The starting design is a 71-residue minibinder that lies against a galactokinase family protein from Bacilli, pairing its third strand with a target strand and resting its sheet on the neighboring helices. All structures and binding outcomes described here are computed predictions rather than measurements.

Target sequence: MTQHLTTEALRKDFLAVFGQEADQTFFSPGRINLIGEHTDYNGGHVFPAAISLGTYGAARKRDDQVLRFYSANFEDKGIIEVPLADLKFEKEHSWTNYPKGVLQFLQEAGHVIDKGFDFYVYGNIPNGAGLSSSASLELLTGVVAEHLFDLKLDRLDLVKIGKQTENNF

Starting binder sequence: ETNYEKAQKIADRLAKQLDATEVELMQDEDGNIAAELILKKETTDVNDPDNVQVLYEDKKGRPVLFIAFNL

Predicted starting complex, target first:
Amino acid sequence: MTQHLTTEALRKDFLAVFGQEADQTFFSPGRINLIGEHTDYNGGHVFPAAISLGTYGAARKRDDQVLRFYSANFEDKGIIEVPLADLKFEKEHSWTNYPKGVLQFLQEAGHVIDKGFDFYVYGNIPNGAGLSSSASLELLTGVVAEHLFDLKLDRLDLVKIGKQTENNF
Amino acid sequence: ETNYEKAQKIADRLAKQLDATEVELMQDEDGNIAAELILKKETTDVNDPDNVQVLYEDKKGRPVLFIAFNL
């Protein structure tokens, strides 16, 4: 059974968790998709990209001021609800401190984020490896926020926000 | 070789590999470097393990690869 995650599958999983369709999906690749021992990739084979390794995201803007975070990597934590007014680090909020940090730094930079959103995250990199996983989640969150709230971010502001979150939150 | 030149090589390689229609490389005064590639079609087959990337659809419906360089 492949672990390939299509846009369709991601949207279906989002709908099952949040009860509403995602507005958009996002993907942060984590490493090169290498085909094991060599195959001649022009010789009549197509290896499906059965494993596009990275961090998948799906999001939907809400009409209230609640953030709802869910990760398929942490199913037992369920949906973690965070009030938009309360973007401080909290140990019990676990992995969601990374997107909270990004949102806090965006607001501190003067960007208007005035509603919550539903955010589904799934990483398929084995063991959820390291700092590159947090960096991917941080960048994903910045792009999600830009899209949902029509922010006018300088492309380099996304780089800065990720570094600030990684270093200071 | 400067970090901008390294980033340019990576962006050009990915643009060729993905058949990108537009490529923009950017740097600020602090040395942060990013690239934006406009693609012809959706893909998940992009990887550069030294840099952080996001694939998404822009407001015009175009597939975009954004790269935050870590050089």

Along the third strand, binder Q53, L55 and E57 make backbone hydrogen bonds to target S28, F27 and Q24, while binder V52, V54 and Y56 cover a hydrophobic surface formed by target F26, A135, L139, L140 and V143. Binder M26 and F66 lie against the helix that carries target R155. Around this core, binder D28, E36 and K59 form salt bridges with target K160, R155 and D150, respectively.

The first variant changes N to Y at position 47 and Y to S at position 56. Binder N47 hydrogen bonds to the backbone of target I32, and Y56 lies against target F26 and V143 while hydrogen bonding to R155. The pair is predicted to bind far worse, and no reliable placement of the binder emerges. Losing the aromatic ring or crowding the loop could each be responsible.

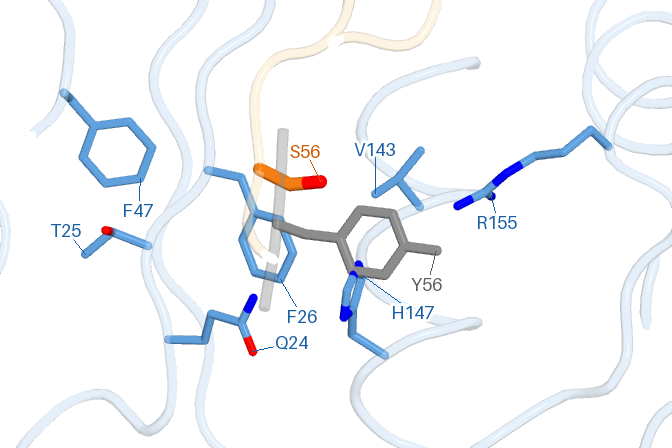
Y to S at position 56, with the old side chain in gray, the new one in orange, and target residues including F26, V143 and R155 in blue. The close-ups each come from a single predicted structure, whose polar contacts are dashed; only those that persist from model to model count as bonds in the text.

On the second strand, E to T at position 36 replaces the salt bridge partner of target R155. This mutation is predicted to be harmless, though it brings no gain and is not kept. Threonine only grazes R155, and binder V52 picks up a contact with target S136. The salt bridge appears dispensable, perhaps because several other binder residues also engage this arginine.

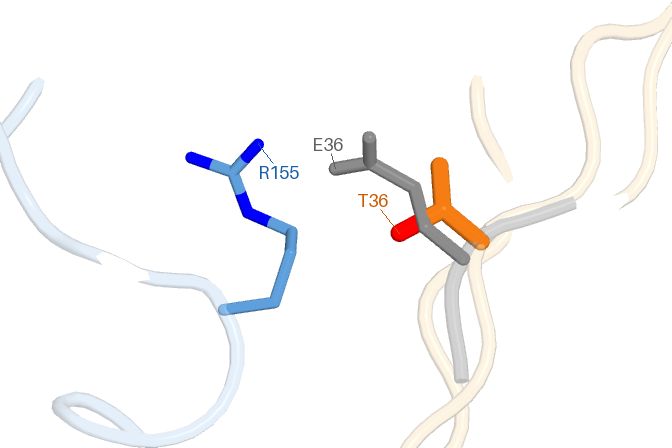
E to T at position 36, beside target R155.

Nearby, A to E at position 34 alters a residue in faint contact with target L156 and V159. The variant comes out far behind in the prediction, with no dependable binding arrangement. A long, charged side chain probably fits poorly where the sheet faces these hydrophobic residues.

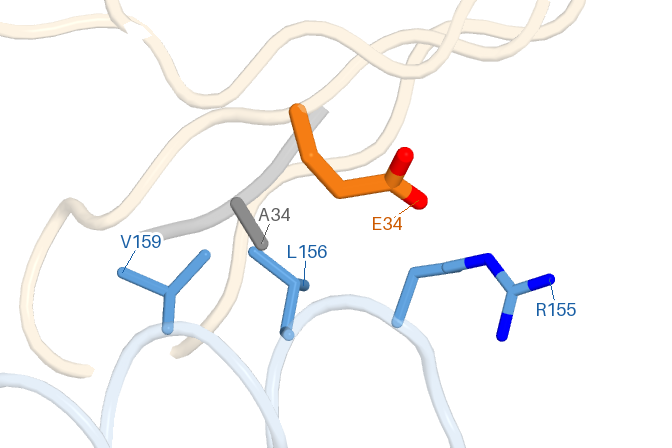
A to E at position 34, with target R155, L156 and V159.

Another variant combines T to I at position 44 with Q to A at position 53. Binder T44 contacts target F27 and hydrogen bonds to S52, while Q53 bonds through its backbone to target S28 and touches P29. Predicted binding is essentially unchanged, and neither mutation is retained. Isoleucine only brushes target F27 and I35, and binder L55 loses target P29, but binder D45 takes over the bond to target S52, which may compensate. Alanine keeps both of glutamine's contacts, suggesting that they need no long side chain.

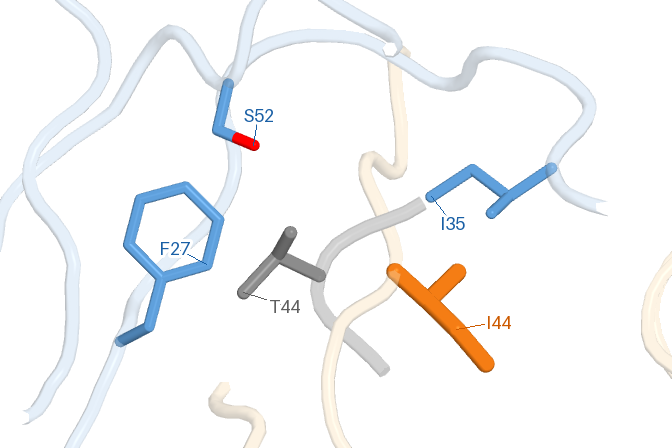
T to I at position 44, with target F27, I35 and S52.

Q to Y at position 27 and V to E at position 46 change residues that lightly touch target L156 and P29, respectively. Together they are expected to reduce affinity. Y27 remains marginal, E46 meets target T6, and the binder moves, gaining contacts through N3 and I10 while T44 loses its hold. A charge may be unwelcome beside target P29, although the two mutations are not tested separately.

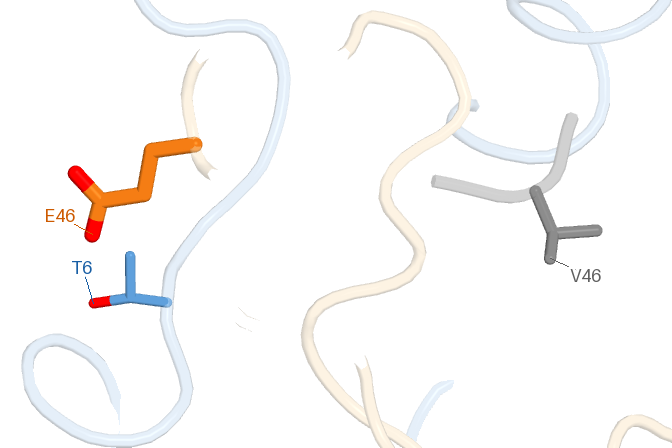
V to E at position 46 near target T6, with the old binder superimposed on the new pose.

D to S at position 28 is paired with F to Y at position 66. Binder D28 touches target L156 and bridges to K160, and F66 sits among target L139, R155 and L158. The prediction is about level, so the starting design stays. Serine gives up the salt bridge, whereas tyrosine keeps the ring's contacts and adds a hydrogen bond to the backbone of target R155. The effects may cancel, or both may be small.

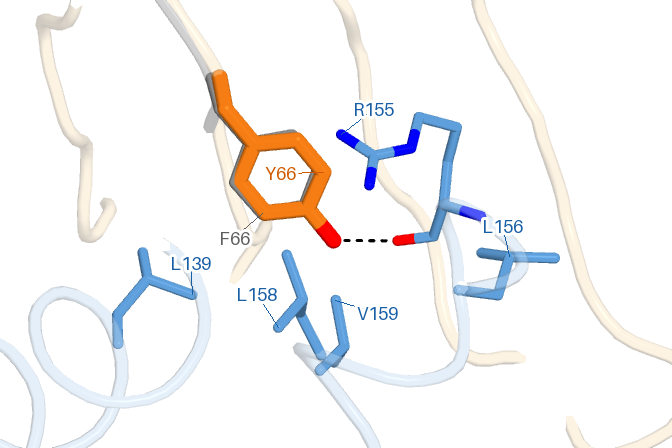
F to Y at position 66, among target L139, R155, L158 and their neighbors.

The next variant carries D to T at position 28 and N to W at position 47, replacing the partners of target K160 and the I32 backbone. It is predicted to impair binding severely, and the binder cannot be placed with confidence. Because losing the D28 salt bridge is tolerated in the preceding variant, the bulky tryptophan is the likelier cause, but it is not isolated.

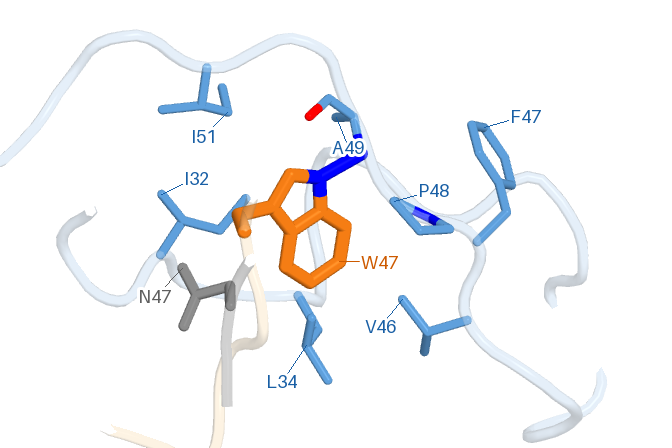
N to W at position 47, with target residues including I32, L34 and F47.

Y to G at position 56, made alone, removes the side chain that meets target F26, V143 and R155. A large loss of affinity is expected, and no well-defined complex results. Glycine probably leaves the hydrophobic patch uncovered and loosens the strand. Loss of this ring could also account for the result with serine in the first variant.

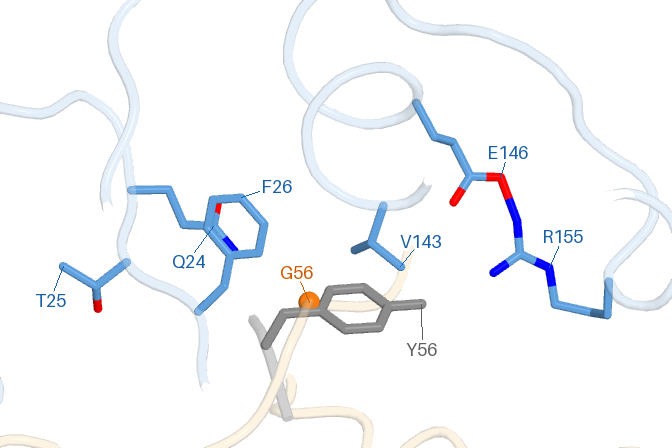
Y to G at position 56 near target F26, V143 and R155, with the variant superimposed on the earlier pose.

In the loops, E to D at position 42 accompanies K to M at position 59. Binder E42 skims target T7, while K59 bridges to target D150 and both contacts H147 and bonds to its backbone. This variant comes out behind in the prediction. Methionine keeps only the contact against H147, D42 has no stable partner, and the binder settles differently, losing contacts at T44 and L55. The missing polar interactions of lysine are a plausible cause, though position 42 may contribute.

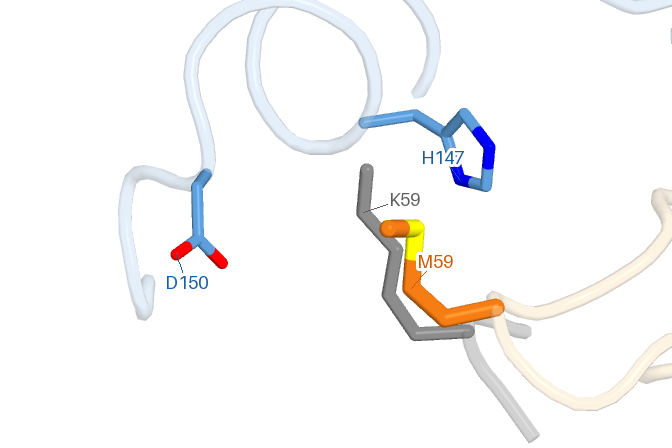
K to M at position 59, beside target H147 and D150.

V to E at position 52 replaces a side chain resting on target A135 and L139. The mutation is predicted to be harmful. Glutamate forms a salt bridge with target R31 and contacts A135 and S136, while target L139 loses this partner and meets binder A68. The new ion pair probably does not repay the cost of bringing a charge to the edge of the hydrophobic patch.

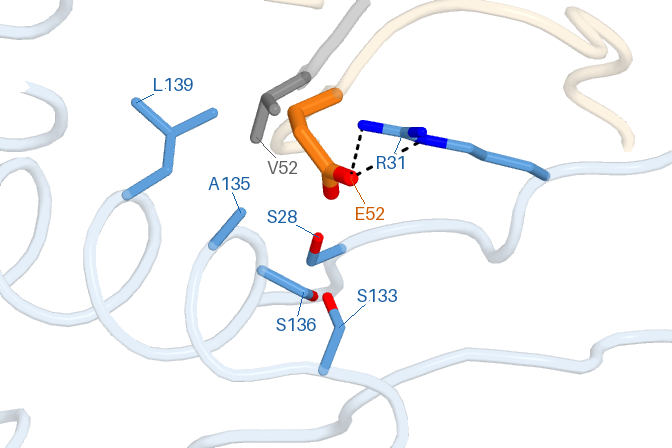
V to E at position 52, with target residues including R31, A135, S136 and L139.

N to Y at position 32 comes with D to Q at position 50. Binder N32 touches target V159 and hydrogen bonds to K163, whereas D50 has no consistent contact. The variant is predicted to bind better and becomes the best design so far. Tyrosine lies along target K160 and K163, and glutamine just reaches target R31. The ring may suit the lysines' aliphatic stems, or glutamine may suit the loop better than aspartate does.

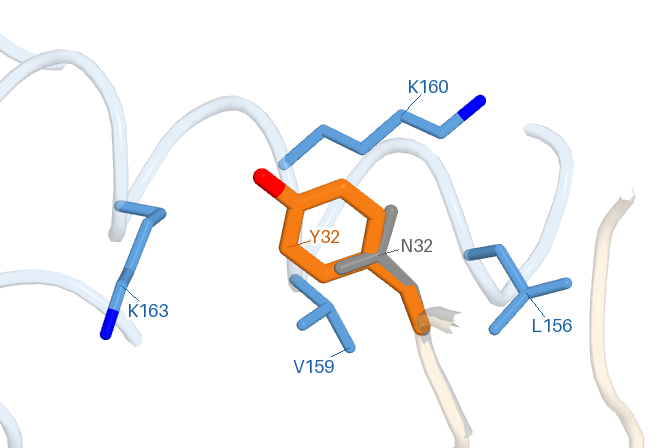
N to Y at position 32, with target L156, V159, K160 and K163.

From this new design, E to D at position 29 changes a residue with no lasting target contact, and Y to N at position 32 takes the ring away from target K160 and K163. The combination is neutral in the prediction and is not carried forward. Asparagine recovers its earlier contacts, while binder F66 and A68 lose target V159. Tyrosine thus seems inessential, which hints that Q50 contributes to the preceding gain, although the change at position 29 clouds the comparison.

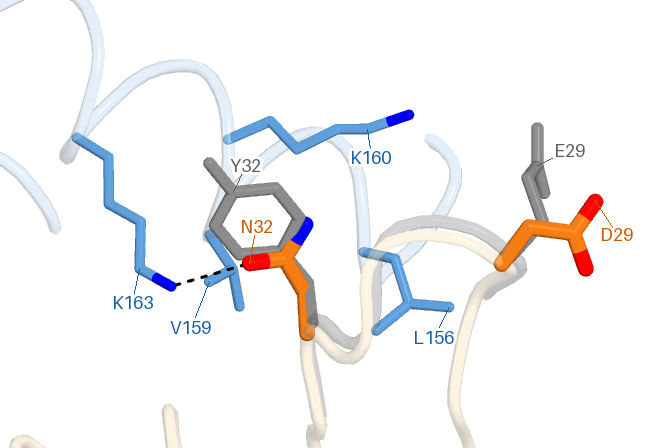
Y to N at position 32 and E to D at position 29, with target L156, V159, K160 and K163.

V to A at position 46 shortens a loop residue that now rests against target P29. Predicted binding falls sharply. Alanine makes only glancing contact with target T6 and T7, and the binder repositions, bringing in N3, I10 and L14 while losing interactions at E36 and T44. Since the variant with glutamate here also moves, valine probably helps seat the loop.

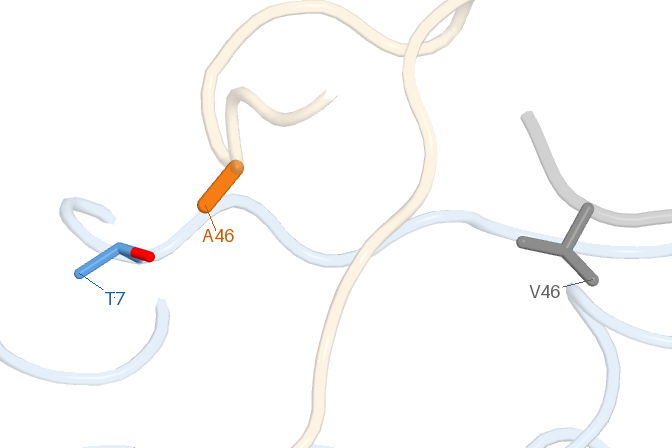
V to A at position 46 near target T7, with the old binder superimposed on the new pose.

At the end of the third strand, E to P at position 57 changes a residue whose backbone bonds to target Q24. The variant is predicted to bind far worse and has no trustworthy docked structure. Proline lacks an amide hydrogen and restricts the backbone, so it likely disrupts the strand pairing.

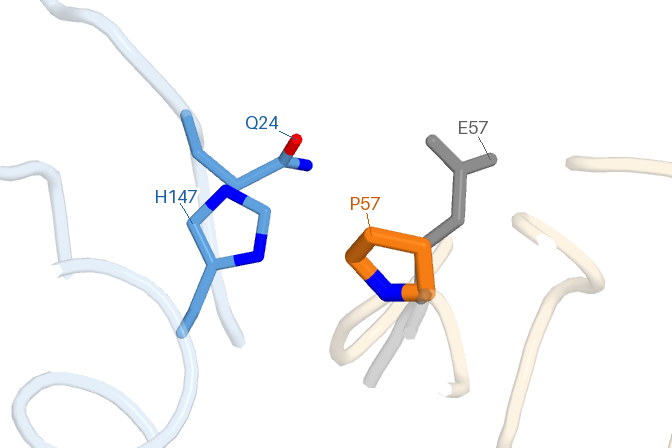
E to P at position 57, with target Q24 and H147.

N to D at position 51 and K to I at position 59 replace a residue in slight contact with target R31 and the salt bridge partner of target D150. They are expected to reduce affinity greatly, and the binder's position becomes uncertain. Both variants lacking K59 fall behind, consistent with a need for its positive charge, but each carries a second mutation.

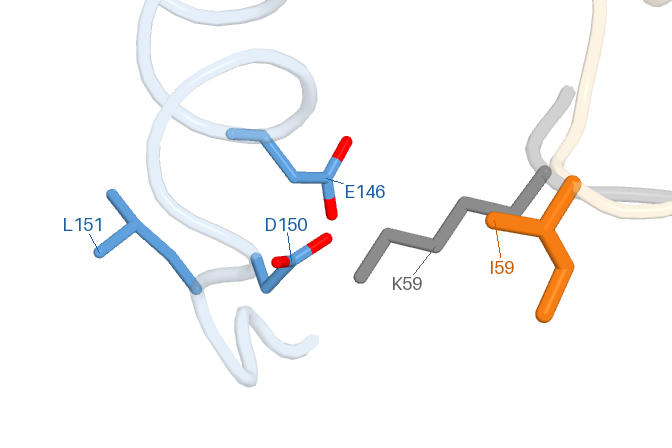
K to I at position 59 near target E146, D150 and L151, with the variant superimposed on the earlier pose.

E to T at position 57 is combined with N to D at position 70. Binder E57 makes the backbone bond to target Q24, and N70 sits at the fringe of target R31 and K163. The pair comes out ahead in the prediction, and both mutations join the best design so far. Threonine preserves the backbone bond, and aspartate forms salt bridges with both basic residues. Charge complementarity is a likely explanation, though threonine's preference for strands may also help.

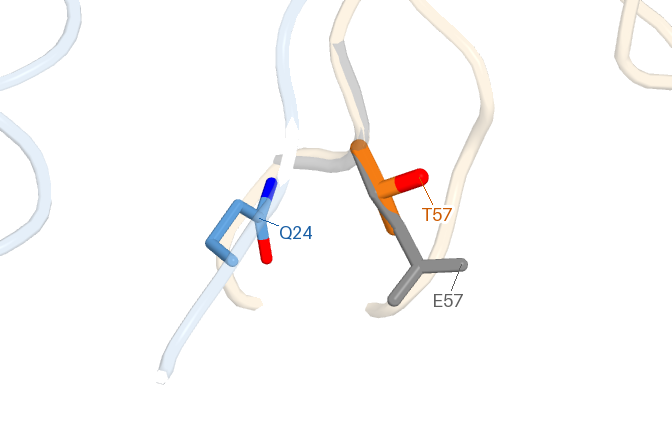
E to T at position 57, beside target Q24.

On the fourth strand, F to L at position 66 replaces a ring now touching target L139, R155, L158 and V159. It is predicted to improve binding and is kept. Leucine retains only L139 and R155, while binder A34 gains contact with target R155. The contacts alone do not explain the gain, but a smaller side chain may let the sheet sit closer to the helix.

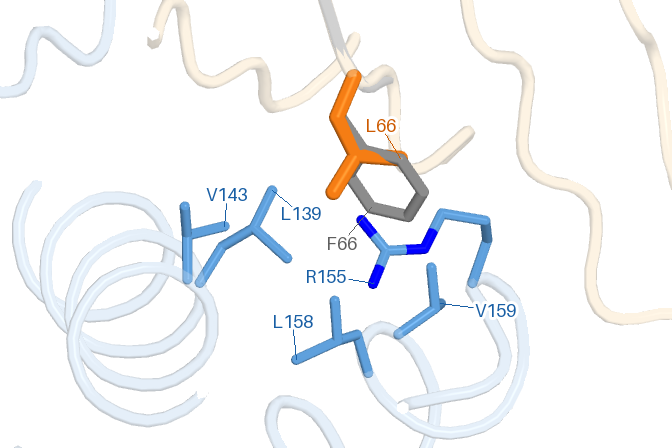
F to L at position 66, among target L139, V143, R155, L158 and V159.

Q to I at position 53 alters the residue whose backbone bonds to target S28. The mutation is predicted to be very harmful and is discarded. Isoleucine contacts target F27 instead, and the displaced binder loses interactions at T44, V46 and P49. Alanine is tolerated here in an earlier variant, so the branched bulk of isoleucine is a likelier problem than the absence of glutamine.

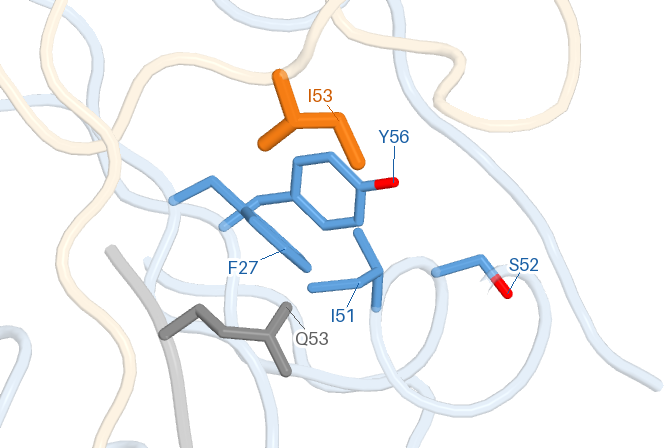
Q to I at position 53 near target F27, I51, S52 and Y56, with the old binder superimposed on the new pose.

The best design overall carries Y32, Q50, T57, L66 and D70. It is predicted to bind far better than the starting design, and its interface is modelled with confidence.

Final binder sequence: ETNYEKAQKIADRLAKQLDATEVELMQDEDGYIAAELILKKETTDVNDPQNVQVLYTDKKGRPVLLIAFDL

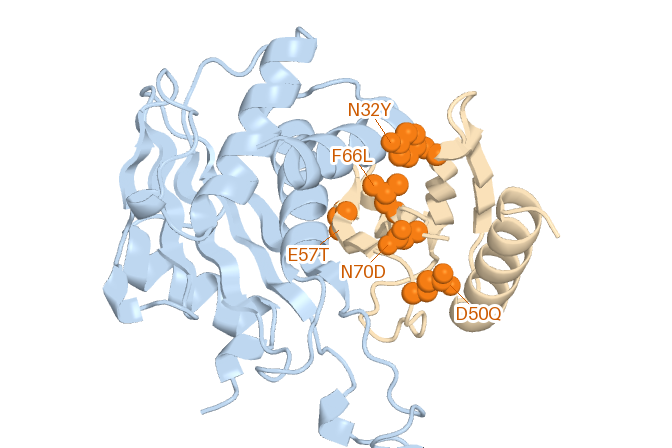
The final complex, with the target in pale blue, the binder in pale orange and side chains that differ from the start as orange spheres.

For this target, the predictions favor a binder strand at positions 52 to 57 that pairs with target Q24 to S28 and presents V52, V54, L55 and an aromatic Y56 to the surrounding hydrophobic surface. They favor valine at position 46 against target P29, a small residue at 34, and leucine over phenylalanine at 66. At the rim, paired mutations point to an acid at position 70 between target R31 and K163, a lysine at 59 beside target D150, and possibly glutamine at 50. Binder positions 28, 32, 36 and 44 each accept at least one alternative.

The predictions disfavor glutamate at binder positions 34 and 52, alanine at 46, isoleucine at 53, loss of the ring at 56 and proline at 57. Large aromatics in place of N47 also look risky, although they appear only alongside other mutations. An added salt bridge seems most useful at the rim, where it leaves the strand pairing and hydrophobic core undisturbed.